The target was the ribonuclease VapC from Cytophagales.

Target sequence: MNDLLFDSSIWIDYFRRVINPKTDILHTALLSDWPVWICPPIWQEVLQGIKSINELRAVHDKFNYLERLQVDAYEQADRAATLYRVLRQQGVTIRKPNDCLIAVYALRFNLRVVHNDVDFDRIASHLPISEGILRLYS

Starting minibinder sequence: DFKEYVSIGLEGAERGIRKDRLREFWQKHINAASRSELESQLAMARFLLDVITDPRIRSGLEELIEMIEERLA

Computed backbone of the complex, before any changes:
Amino acid sequence: MNDLLFDSSIWIDYFRRVINPKTDILHTALLSDWPVWICPPIWQEVLQGIKSINELRAVHDKFNYLERLQVDAYEQADRAATLYRVLRQQGVTIRKPNDCLIAVYALRFNLRVVHNDVDFDRIASHLPISEGILRLYS
Amino acid sequence: DFKEYVSIGLEGAERGIRKDRLREFWQKHINAASRSELESQLAMARFLLDVITDPRIRSGLEELIEMIEERLA
């Protein structure tokens, strides 16, 4: 379970104390010795939704212990744009820009995306199936 | 189905399936595809080659790209 990338919705549910199989996996990963990975678009999406300054500080402190996916941000932006264009050539328009960027981080680091967003299913269905190229945790 | 035969080929390369069998799987699907399908598949394969770091997967993608380019030539 050391190859999971938790999408923003899973983190948000976790901090809201929603109990489901995906937040349980996140909880287990956080209690383990295994790295929990994060990338900039997920970082931004989770933190931007927090209203309370005390909650923001607590979540930010927890985020400082996560393993940051390190790669040149402009290279990833360029790759995300290319993914968007290639998918559009196949008749698929991904409406949330960050979903292509998150997918590119998962592809670059060979991570499984834990998500509740149909956009990841749409991306994956136009790439080789999850155990090949883009891997999704369902 | 481009994504299906690509997955089978890359999965086989990971498991050590002989290179000749991998080319046979891909060649069959490439021969059946339209030019428009091949051009789309080539764009996707090039994108994947740029982003993927696993050298075995990269080697399979390079082979696939070469085969598609030969067919389109």

All structures and binding outcomes described here were computed, and none was measured.

## Variant 1

The binder mutations F47R and I57S gave a much poorer predicted binder than the starting design. F47, in helix 3, had rested against the target's R79, T82, L83, V104 and L107, while I57, in helix 4, had met target I133. No reliable complex was modelled, perhaps because arginine brought charge into a largely nonpolar patch beside R79.

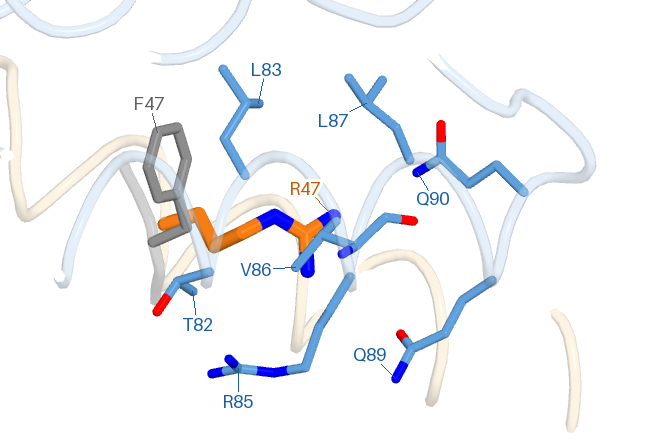
F47R is overlaid on the earlier pose near target T82, L83 and V86, with the old side chain gray, the new one orange and target residues blue. Only one of the repeated predictions is pictured each time, with dashes for its possible hydrogen bonds; the text counts only contacts that most of the models share.

## Variant 2

With V51Q and I57T, the design became a poorer predicted binder and could not be docked with confidence. V51, in helix 3, had lain against target R79, L107 and R108. Both mutations made nonpolar contact residues polar, so either could have been responsible.

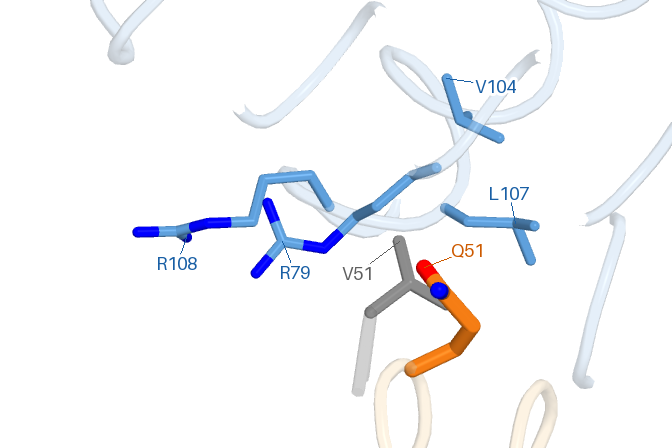
V51Q is shown with target R79, V104, L107 and R108.

## Variant 3

Combining L48R with I57T produced a much poorer predicted binder, again without a dependable pose. L48, in helix 3, had covered target P128, whose hydrocarbon ring offers no partner for arginine's charge.

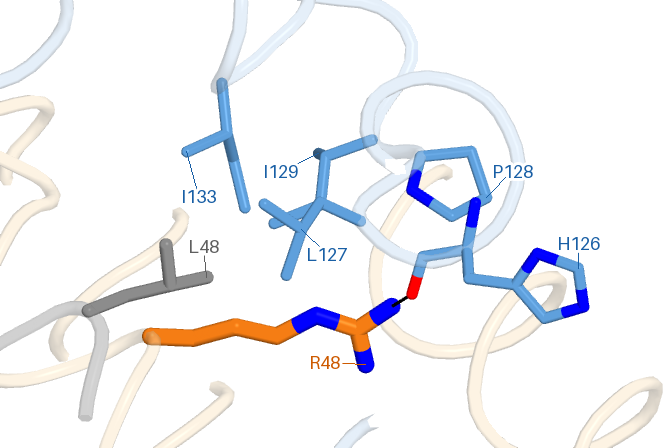
L48R is shown with target L127, P128 and I129.

## Variant 4

The K3R and D50H variant was a much poorer predicted binder, and its placement was uncertain. K3, in helix 1, had touched target S125, L127 and P128, while D50, in helix 3, had formed a salt bridge with target R79. Arginine preserved lysine's charge but histidine removed aspartate's, making the salt bridge the likelier loss.

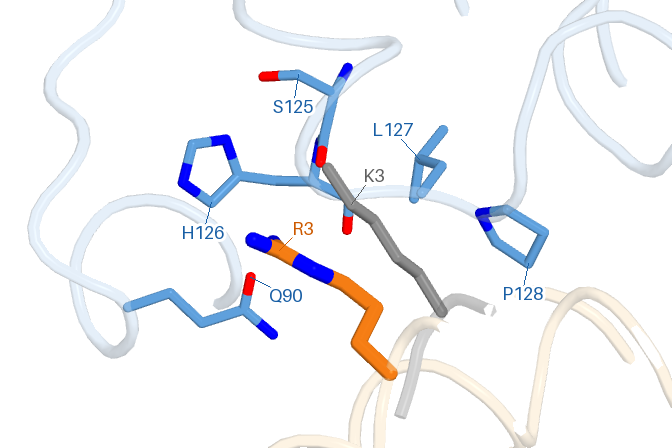
K3R is overlaid on the earlier pose near target S125, L127 and P128.

## Variant 5

F47M together with V51Y made a poorer predicted binder. M47 still reached target R79 and T82 but lost L83, V104 and L107. Y51 kept target L107 and R108 but lost R79, and the backbone hydrogen bonds from binder positions 50 and 51 to R108 disappeared. Flexible methionine and bulky tyrosine apparently fitted this surface less closely.

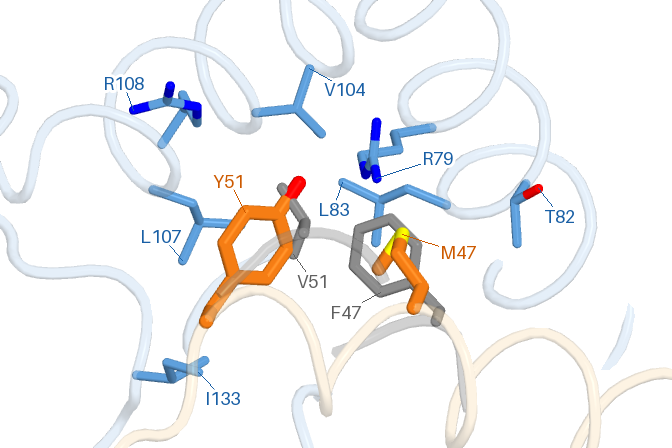
F47M and V51Y are shown with target R79, T82, L83, L107 and R108.

## Variant 6

A much poorer predicted binder resulted from F47Y and I52L, with no trustworthy pose. I52, in the loop after helix 3, had contacted target L107. Although both substitutions were conservative, tyrosine's hydroxyl may have been hard to bury where F47 sat.

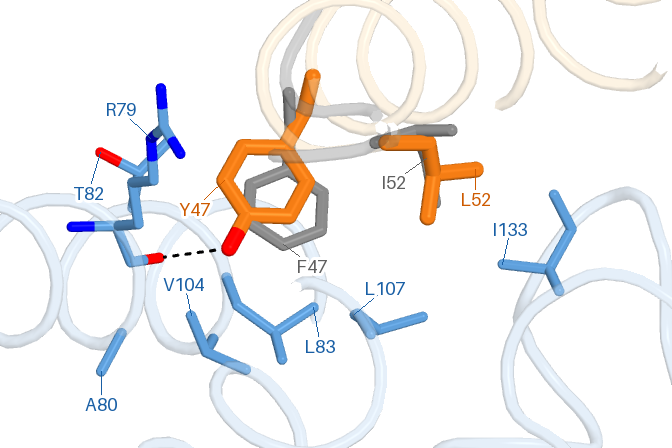
F47Y and I52L are shown with target L83, V104 and L107.

## Variant 7

A43P and T53A yielded a better predicted binder, which became the working design. Position 43, in helix 3, only grazed target V86 and Q89 both before and after. At loop position 53, alanine made lighter contact with target R108 than threonine had, and binder D50 lost its backbone hydrogen bond to R108. These contacts did not explain the gain.

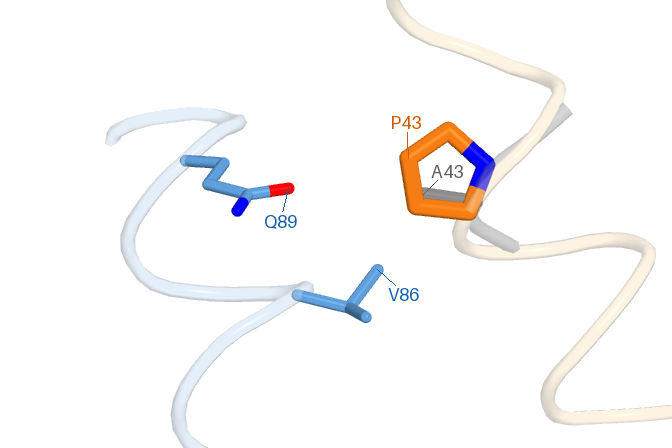
A43P is shown with target V86 and Q89.

## Variant 8

Adding P43L and V51D to the working design gave a much poorer predicted binder with no reliable docking. P43 had been peripheral, whereas V51 had sat against target R79, L107 and R108. Despite the nearby arginines, aspartate probably could not replace valine's nonpolar packing.

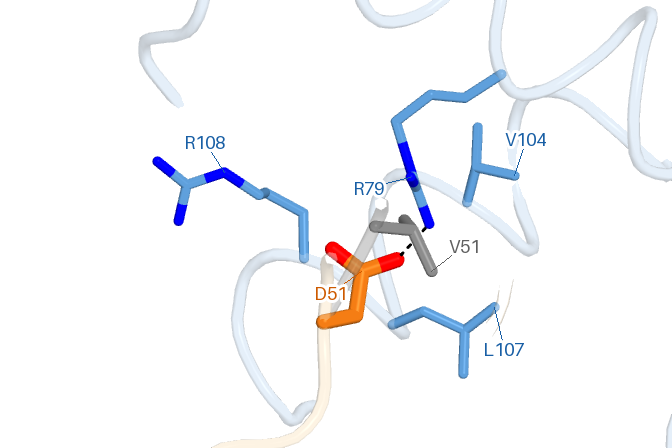
V51D is shown with target R79, V104, L107 and R108.

## Variant 9

The design carrying S7V and A53R was a poorer predicted binder. In helix 1, V7 retained contact with target P128 but lost serine's hydrogen bond to its backbone. R53 placed positive charge near target R79 and R108, a likely source of repulsion, and binder V51 lost its backbone hydrogen bond to R108.

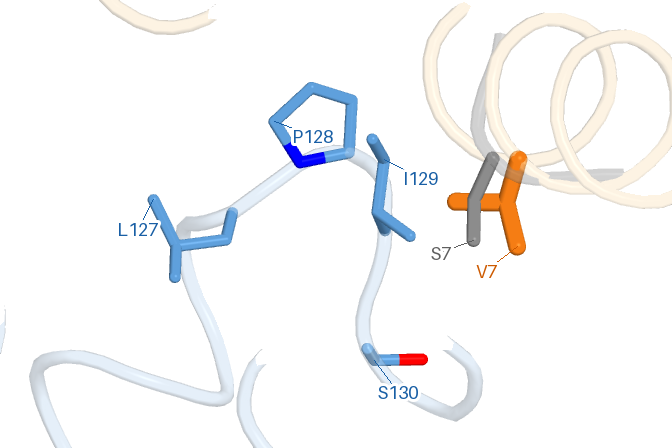
S7V is shown with target L127, P128, I129 and S130.

## Variant 10

K3L paired with S7L was a much poorer predicted binder. In the working design, K3 and S7 had hydrogen-bonded to the target backbone at S125 and P128, respectively. Both leucines touched P128, and L7 also reached target I129, but this nonpolar contact apparently did not compensate for the lost bonds or added bulk.

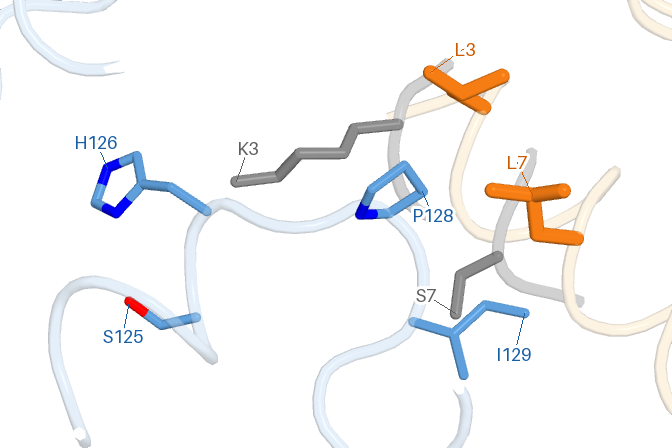
K3L and S7L are shown with target S125, H126, P128 and I129.

## Variant 11

S7A and S40T gave a better predicted binder and were carried into the working design, joining A43P and T53A. A7 gave up the hydrogen bond but nestled against target P128 and I129, suggesting that small size mattered more here than polarity. In helix 3, T40 made firmer contact with target Q90 than serine had. Neither mutation could be credited alone.

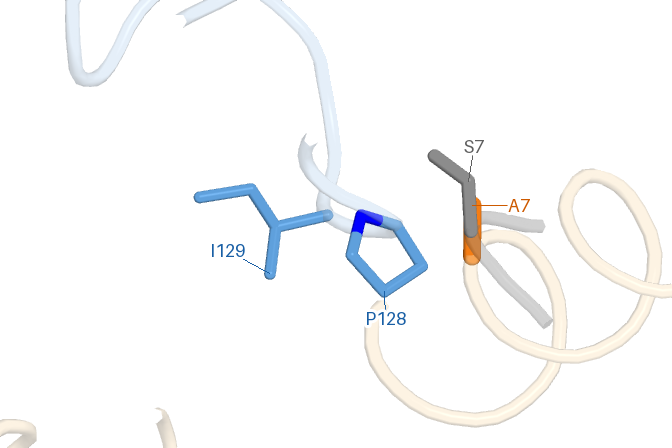
S7A is shown with target P128 and I129.

## Variant 12

Introducing K3S and F47Y led to a much poorer predicted binder that lacked a credible pose. Serine was probably too short to reproduce K3's hydrogen bond to target S125, and tyrosine again brought a hydroxyl to the patch around target L83 and V104.

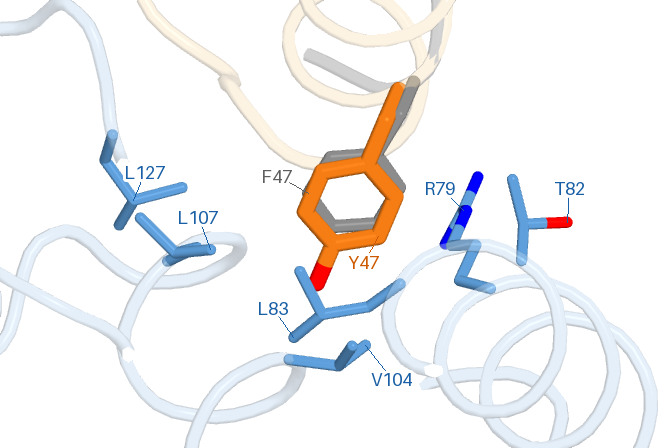
F47Y is overlaid on the earlier pose near target L83, V104 and L107.

## Variant 13

F47Y with L48Q was likewise a much poorer predicted binder, with uncertain placement. The pair added polarity to neighboring residues that had covered the target's L83 patch and P128. Its recurrence in poorer variants implicated Y47, although it was never tested alone.

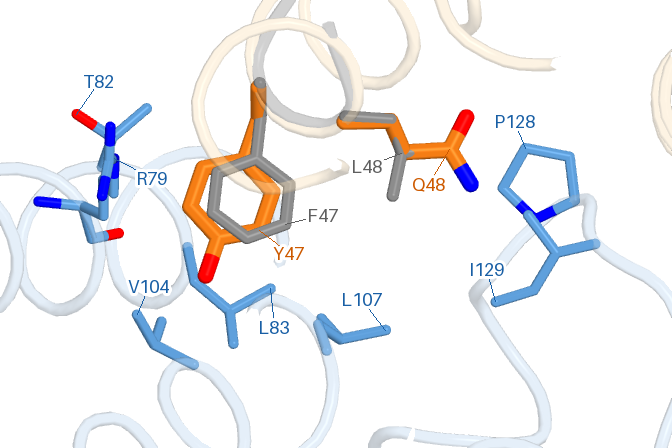
F47Y and L48Q are overlaid on the earlier pose near target L83, V104, L107 and P128.

## Variant 14

A7D and G60A made a much poorer predicted binder. D7 kept alanine's contacts and added hydrogen bonds to the target backbone at P128 and I129, while position 60, in helix 4, had no consistent target contact in either form. The added bonds did not account for the decline, though partly burying aspartate's charge may have been costly.

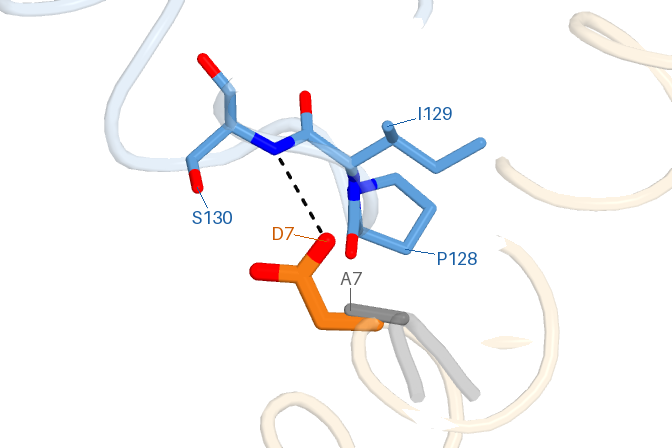
A7D is shown with target P128, I129 and S130.

## Variant 15

The combination of A7Y and L48I was a much poorer predicted binder. The pose shifted: Y7 only brushed target P128, I48 met target I133 instead of P128, and binder K3 and T40 lost their contacts. Tyrosine may have been too large for the space alanine occupied.

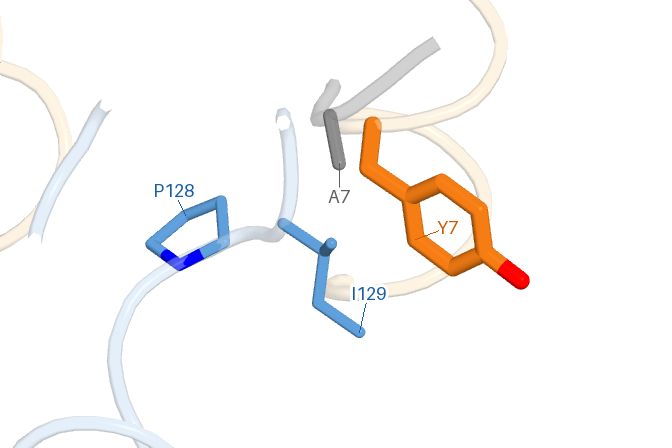
A7Y is shown with target P128 and I129.

## Variant 16

A7G with M44W was neither a better nor a poorer predicted binder, and was not retained. In helix 3, W44 kept methionine's contacts with target V86, L127 and P128, added L83 and L87, and hydrogen-bonded to Q90 and the H126 backbone. However, G7 only skimmed the target loop, binder T40 lost target Q90, and binder F47 lost target R79. Gains and losses may have cancelled.

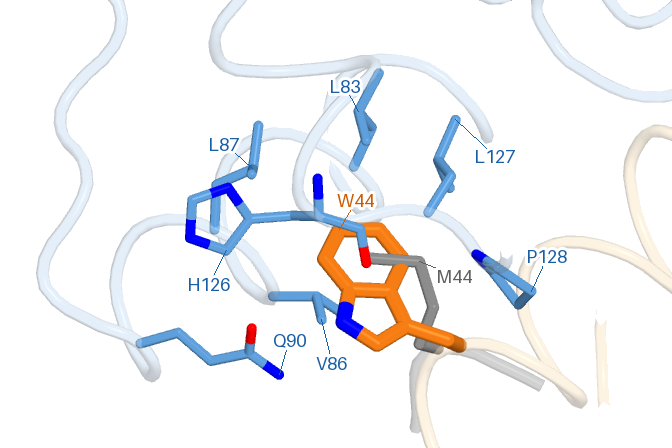
M44W is shown with target L83, V86, L87, Q90, H126, L127 and P128.

## Variant 17

Q41M and F47S produced a much poorer predicted binder, for which no convincing complex emerged. Q41, in helix 3, had been at the fringe of target Q90 and P128. The likelier cause was serine, too small and polar to cover the patch beneath F47.

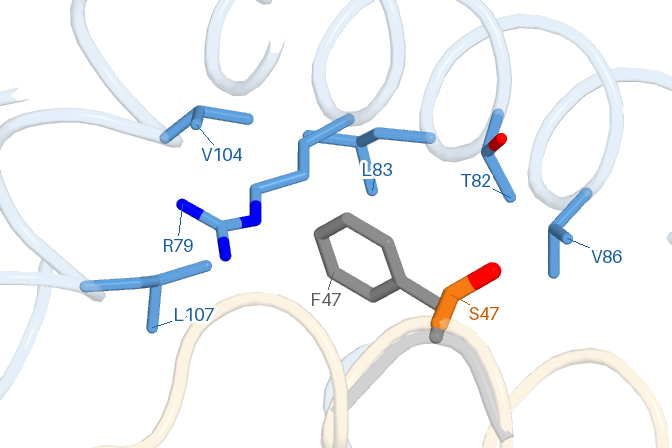
F47S is overlaid on the earlier pose near target T82, L83, V104 and L107.

## What the predictions favored

The best design was variant 11, carrying S7A, S40T, A43P and T53A. It was a much better predicted binder than the starting design, with a confidently modelled interface.

Final sequence: DFKEYVAIGLEGAERGIRKDRLREFWQKHINAASRSELETQLPMARFLLDVIADPRIRSGLEELIEMIEERLA

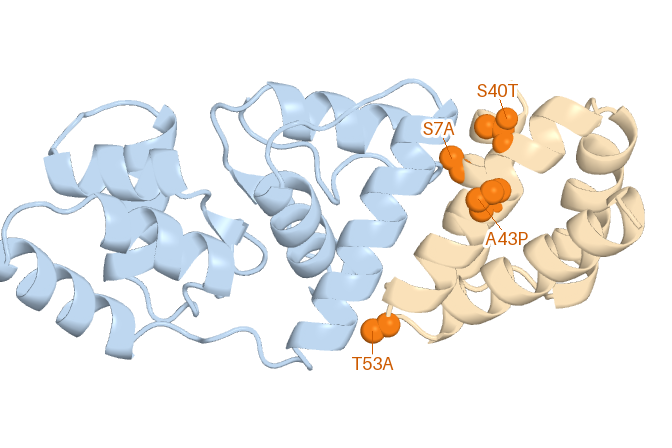
The final complex shows the target in pale blue, the binder in pale orange and the side chains changed from the start as orange spheres.

Because mutations came in pairs, preferences at single positions remained inferences. The predictions favored a nonpolar face on binder helix 3: phenylalanine at 47 against target L83, V104 and L107, compact valine at 51 near L107 and R108, and leucine at 48 over P128. Binder position 44 accommodated methionine or tryptophan against target V86 and L127. Around this core, they favored aspartate at 50 to pair with target R79, threonine at 40 against Q90, and lysine at 3 to reach the S125 backbone. Position 7 suited a small residue, preferably alanine, beside target P128 and I129. Proline at 43 and alanine at 53 were favored together, for unclear reasons.

The predictions argued against polar or charged replacements at binder positions 47, 48 and 51, bulk or charge at 7, and added positive charge near target R79 and R108, where binder R58 still lay close to R108 in the final model.